Engineer: The target is UPF0102 protein AUJ55_10695, from Pseudomonadota: MGLLSHLRGRRGEDQVAQHCQTLGWTILGRNLRGRRGEIDLLALDGEIVVSVEVRLRGTLDQALESLTPTKVRRWIQTTEEMQARFSELWDRSIRLDLLILDRHGRLEHLRNVVQNDPSHPF

The starting binder is a nanobody: DVQLQASGGGSVQAGGSLRLSCVASQNILSRFRMGWYRQVPGSQRERVALIFGTKTDLAGSVEGRFTISRDNAKNSIYLQMNNLKPEDSAVYYCRAIGFFDYWGQGTQVTVSS

Numbering is sequential along each chain, with no antibody scheme. Where is the site?

Analyst: It spans the target's helical residues from I76 to W90, the loop from D91 to S93, strand residue I94 and the C-terminal tail. The binder's CDR2 covers target W90, while CDR3 reaches toward the strand and tail. All structures and binding effects here come from computer models, not measurements.

Engineer: The first step is G98→R in CDR3. The glycine only grazes target E80 and I94.

Analyst: This is predicted to improve binding, so it enters the parent sequence, the best design so far. The pose shifts, and R98 forms salt bridges to target E80 and D117, with a backbone hydrogen bond to target I94. Binder R33 replaces R31 as a partner for E80. A long, positive side chain probably suits the space between these acids.

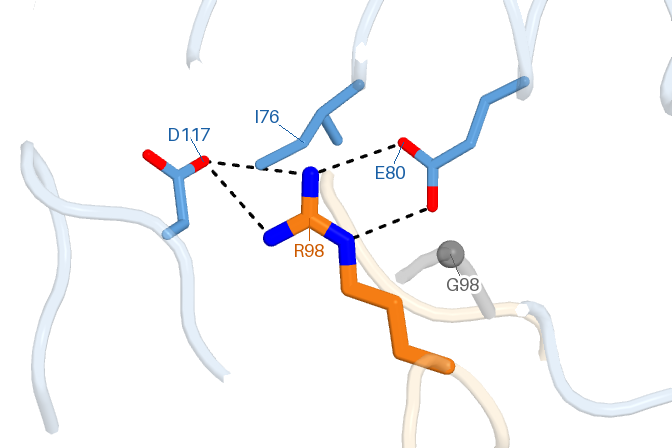
G98→R near target I76, E80 and D117, with the old side chain gray, the new one orange and target residues blue. Here and below, any dashes link polar atoms that lie close in one sampled model; a bond that most other predictions lack is treated as absent in the text.

Engineer: What about I97→L with R98→Q? I97 rests against target D91, and R98 holds those salt bridges.

Analyst: The predicted loss is large, and no reliable pose emerges. Glutamine lacks the charge for salt bridges and leucine branches differently, but their effects can't be separated.

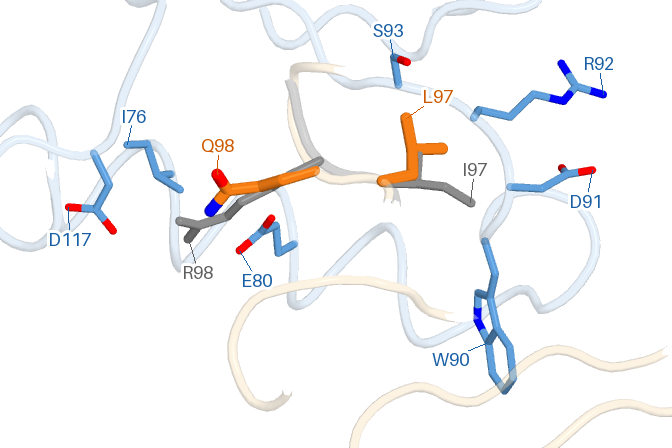
I97→L and R98→Q laid onto the parent's pose, near target E80, D91 and D117.

Engineer: Next come K55→R in CDR2 and F99→Y in CDR3. K55 lies against target W90, and F99 against target I76, I94, Q115 and N116.

Analyst: The pair is far inferior by the score, with no dependable placement. Tyrosine's hydroxyl may be unwelcome beside the isoleucines, though the arginine could also matter.

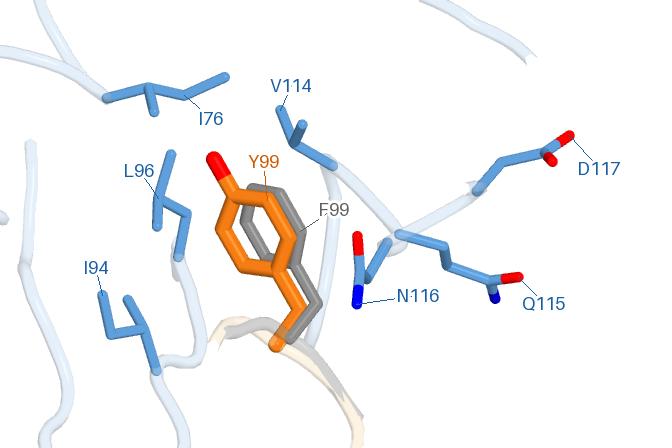
F99→Y among target I76, I94, Q115 and N116.

Engineer: And R98→S alone, replacing the arginine between target E80 and D117?

Analyst: It is predicted to impair binding. Serine hardly reaches E80, the pose shifts, and binder R33 also loses its bridge to E80. Position 98 apparently needs more than a small polar group.

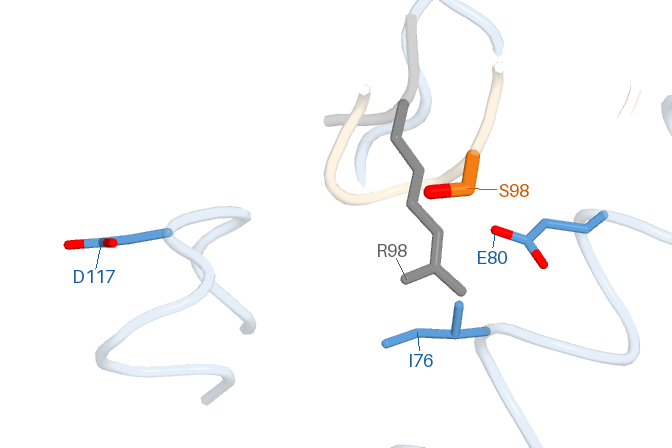
R98→S near target I76, E80 and D117.

Engineer: Take R31→K in CDR1 with F99→Y. R31 leans on target H120, and F99 on the patch around target I76 and I94.

Analyst: Predicted binding falls sharply, and the complex has no trustworthy pose. Both edits look conservative. The recurring tyrosine is a suspect, but lysine isn't cleared.

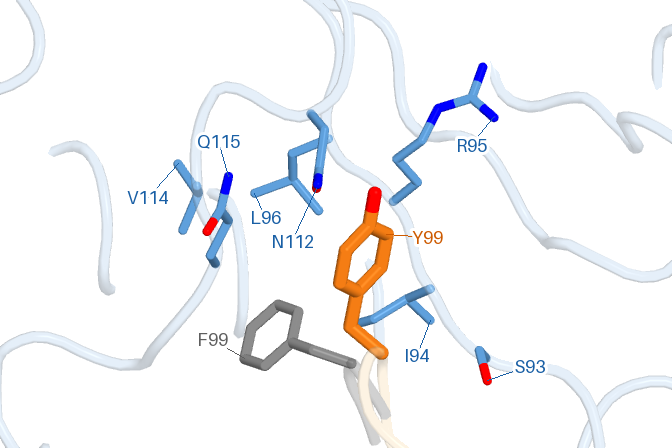
F99→Y laid onto the parent's pose, near target I94, L96, V114 and Q115.

Engineer: How does R33→W fare in CDR1? R33 bridges to target E80, lies against Q83 and W90, and hydrogen-bonds to Q83 and the backbone of W90 and R92.

Analyst: It brings a large predicted loss and leaves the pose uncertain. A rigid, neutral indole probably cannot replace a guanidinium group that serves an acid and backbone carbonyls at once.

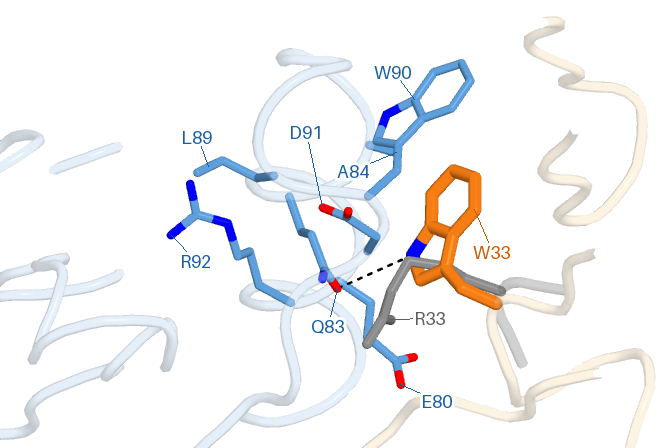
R33→W near target E80, Q83, W90 and R92.

Engineer: Now F99→Y with D101→E, both in CDR3. F99 has its usual patch, and D101 hydrogen-bonds to target S93.

Analyst: This is inferior by the score. Y99 keeps target I94 and N116 but loses I76 and Q115, while E101 finds no steady partner. Binder R98 also loses its bridge to target D117. Either edit could be unsettling the loop.

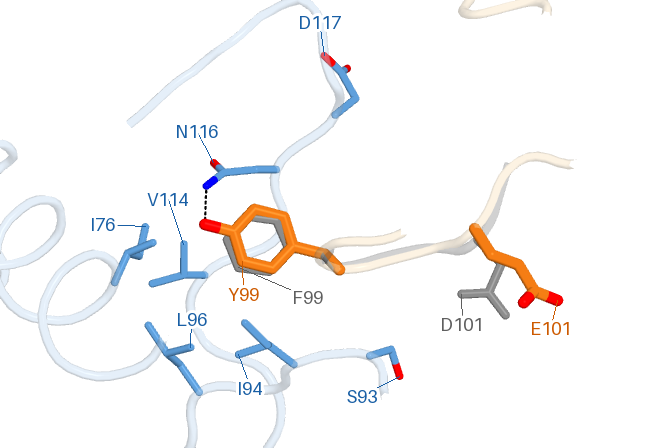
F99→Y and D101→E near target I76, S93, I94 and N116.

Engineer: What does F52→W do in CDR2? The phenylalanine covers target A84 and W90.

Analyst: It gives a predicted gain and is carried forward. W52 keeps both contacts and extends to target E80 and Q83, while binder R47 adds a hydrogen bond to the backbone of target S87. The broader ring likely covers more of the helix face, where little A84 leaves room.

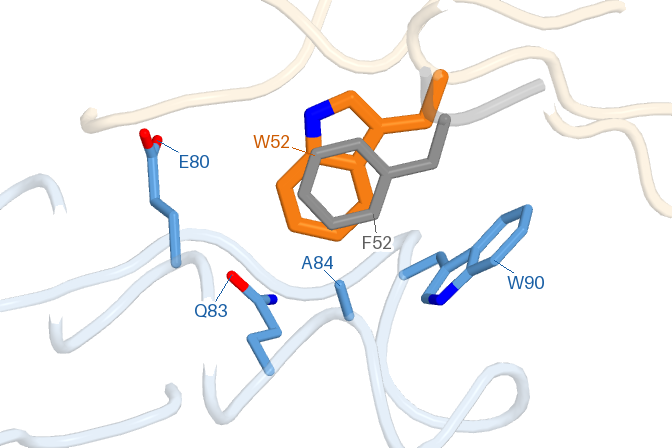
F52→W against target E80, Q83, A84 and W90.

Engineer: Then T56→D in CDR2 with D101→S. T56 skims target W90, and D101 has its hydrogen bond to target S93.

Analyst: The pair is superior by the score, and both join the parent sequence. D56 still only skims W90, and S101 gives up the hydrogen bond, just brushing S93. The contacts don't explain the gain, and neither edit can claim it alone.

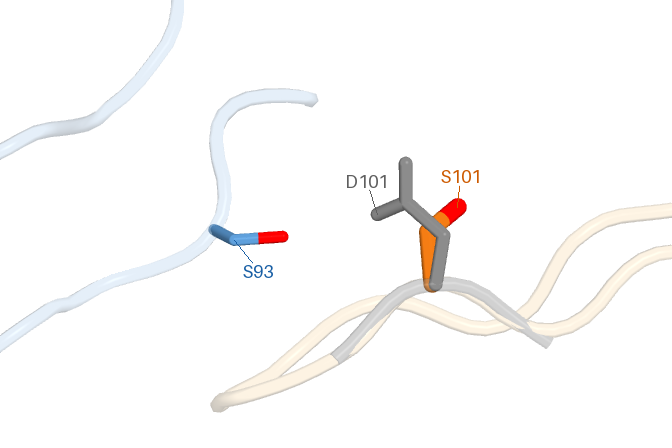
D101→S beside target S93.

Engineer: Consider R31→S with F100→V in CDR3. R31 touches target H120 and hydrogen-bonds to the backbone of F122. F100 is barely in contact with target S93 and Q115.

Analyst: Together they are predicted to improve binding, and both are kept. S31 still meets H120 but drops the hydrogen bond, V100 remains peripheral, and binder R98 now packs against target D117. Less bulk may let the target's tail settle, though the credit is shared.

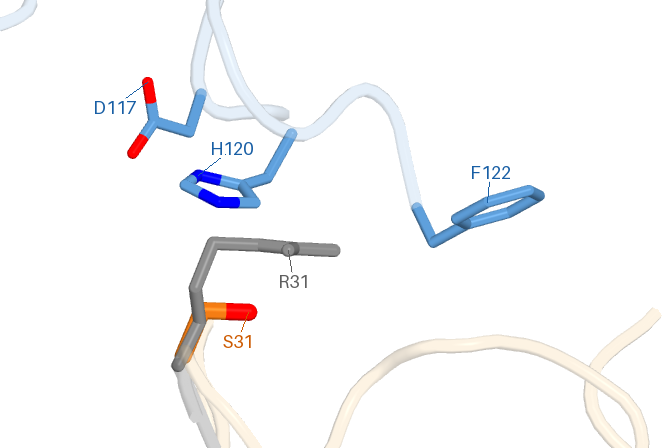
R31→S near target D117, H120 and F122.

Engineer: And S30→G in CDR1, where serine brushes target H120?

Analyst: Predicted binding is essentially unchanged, so the parent keeps serine. Glycine makes no steady contact, which suggests the light touch contributes little.

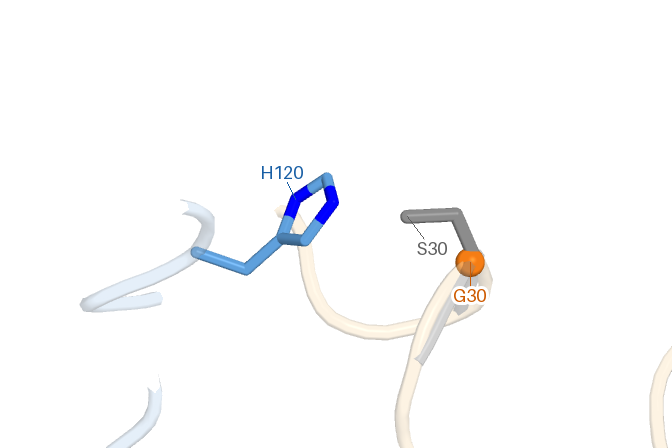
S30→G near target H120.

Engineer: What happens with I97→Q, at the contact with target D91?

Analyst: It is far inferior by the score. Q97 stays against D91 and even hydrogen-bonds to its backbone. However, binder R98 loses its backbone bond to target I94, R33 its bridge to target E80, and Q26 its contact with target F122. Isoleucine's branched shape may hold CDR3 in register, which would matter more than the added bond.

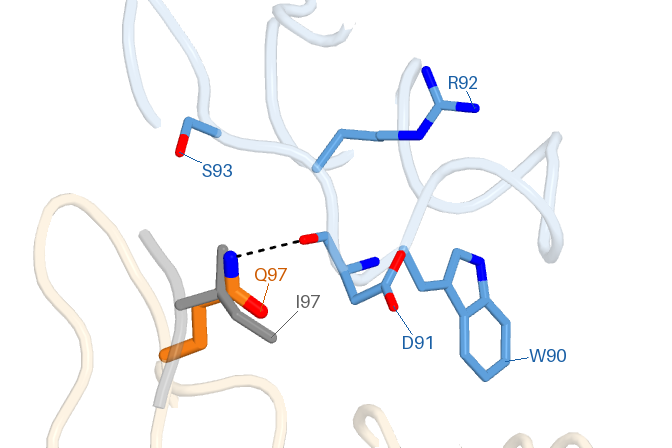
I97→Q near target W90, D91, R92 and S93.

Engineer: How about R98→S on the current parent? R98 still pairs with target E80 and D117 and bonds to I94's backbone.

Analyst: This time the predicted loss is large. Serine only grazes target E80 and H120, and binder R33 loses its hydrogen bond to the backbone of target R92. In both backgrounds, arginine's reach and charge seem to be what is missing.

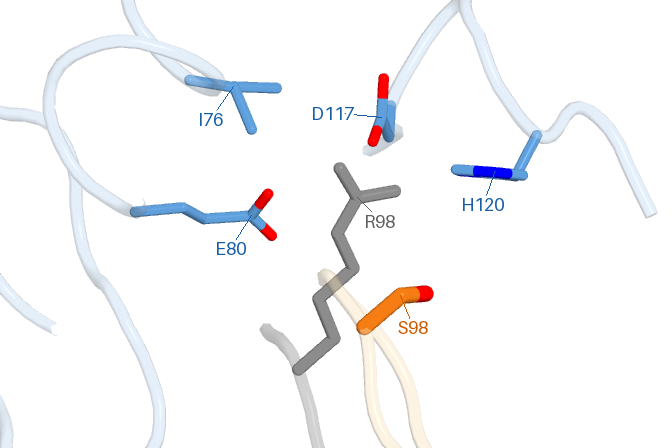
R98→S near target E80, D117 and H120.

Engineer: Next are L50→W in CDR2 and R95→M at the base of CDR3. L50 sits against target W90 and D91, and R95 hydrogen-bonds to that aspartate's backbone.

Analyst: They are predicted to impair binding greatly. W50 keeps the same partners, while methionine cannot donate the hydrogen bond and scarcely meets D91. New contacts from binder R47 to target E88 don't compensate. Crowding, the lost bond or both could be responsible.

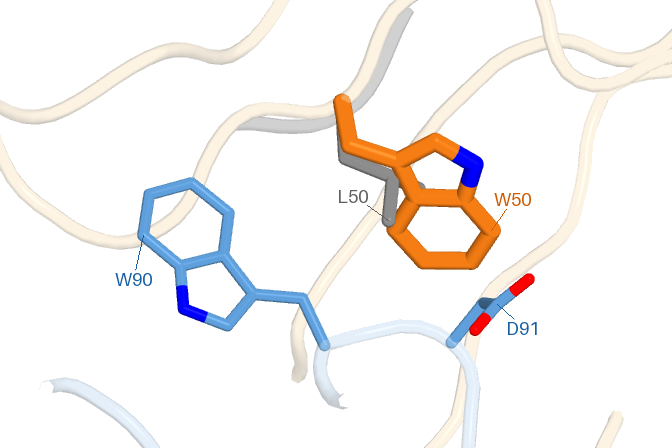
L50→W against target W90 and D91.

Engineer: What about R95→Q alone, at that same bond to target D91?

Analyst: That is a predicted loss. Glutamine hardly reaches D91, although binder Y37 picks up packing there. Arginine's length, and perhaps its charge beside an acid, appears useful.

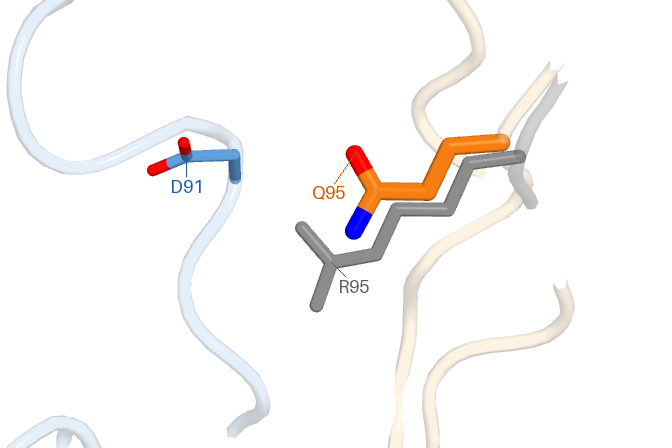
R95→Q near target D91.

Engineer: Now S30→N with L50→N. S30 lightly touches target H120, and L50 contacts target W90 and D91.

Analyst: The variant is inferior by the score. N30 has no steady partner, and N50 keeps only W90. Binder Y37 and R47 lose contacts with target D91, and R47 its bond to target S87. A polar residue beside W90 is the likelier cause, though it isn't isolated.

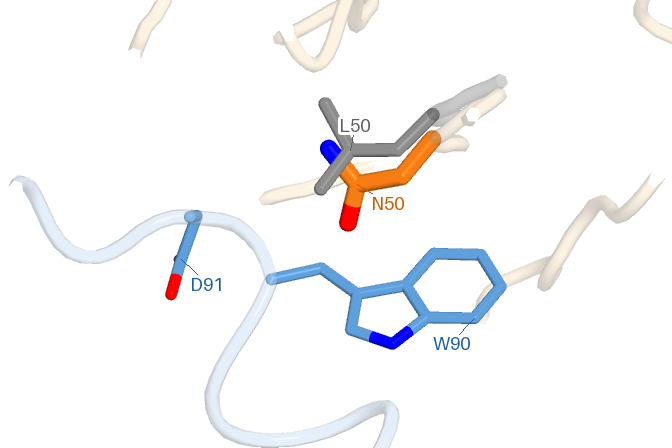
L50→N near target W90 and D91.

Engineer: And I97→P, again where isoleucine rests on target D91?

Analyst: Predicted binding drops steeply, with no credible pose. Proline restricts the backbone and removes its amide hydrogen, which probably distorts CDR3 just ahead of R98 and F99.

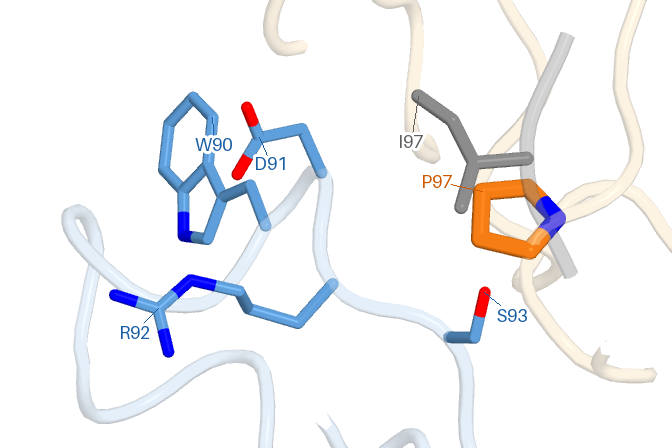
I97→P near target W90, D91, R92 and S93.

Engineer: Take N27→L in CDR1 with V100→I. N27 grazes target F122, and V100 grazes target S93.

Analyst: These are predicted to impair binding. L27 makes no steady contact and I100 stays marginal. Hydrogen bonds appear elsewhere, but binder Q26 leaves target F122 and D57 loses its bond to target S87. The added hydrophobic bulk seems to find nothing to cover, and the cause of the loss is unclear.

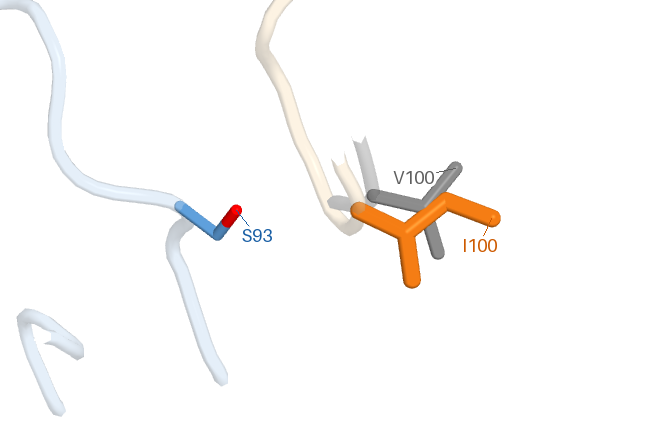
V100→I near target S93.

Engineer: What of R95→Y with F99→Y? R95 bonds to the backbone of target D91, and F99 contacts target I76, I94, V114, Q115 and N116.

Analyst: The result is a large predicted loss. Y95 preserves the bond to D91. Y99 bonds to the backbone of target S93 but leaves I94, V114 and Q115. Binder R98's backbone bond to target I94 and R33's bridge to target E80 also disappear. Every variant with Y99 fares worse, which points to the hydroxyl, but each carries a second edit.

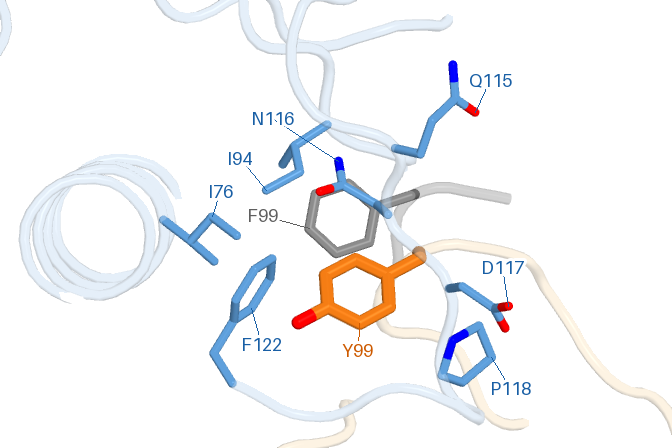
F99→Y among target I76, I94, Q115 and N116.

Engineer: Which design is best overall?

Analyst: The one carrying G98→R, F52→W, T56→D, D101→S, R31→S and F100→V. It is far superior to the start by the score, and its modelled interface is confident.

Its sequence is: DVQLQASGGGSVQAGGSLRLSCVASQNILSSFRMGWYRQVPGSQRERVALIWGTKDDLAGSVEGRFTISRDNAKNSIYLQMNNLKPEDSAVYYCRAIRFVSYWGQGTQVTVSS

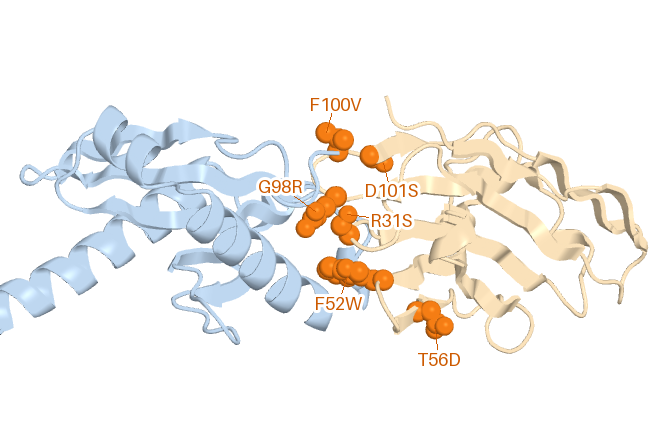
The whole final complex, with the target pale blue, the binder pale orange and side chains that differ from the start as orange spheres.

Engineer: So what does this target want from a binder?

Analyst: The predictions favor arginines facing its acids and backbone: binder R98 between target E80 and D117, R33 at target E80 and the backbone of W90 and R92, and R95 at target D91. They also favor well-fitted nonpolar side chains: W52 across the target helix at A84 and W90, and I97 against target D91. With less certainty, they favor L50 beside target W90 and F99 against target I76, I94 and V114.

Binder Y37, R47, K55 and D57 surround the target's S87 to D91 stretch, and CDR1 meets target H120 and F122, though single edits don't establish their importance. Small residues are accommodated at binder positions 30, 31, 100 and 101.

The predictions argue against trading away those central arginines, against glutamine or proline at 97 and, more tentatively, against tyrosine at 99. A new hydrogen bond is not expected to help if it costs the contacts that hold CDR3 in place.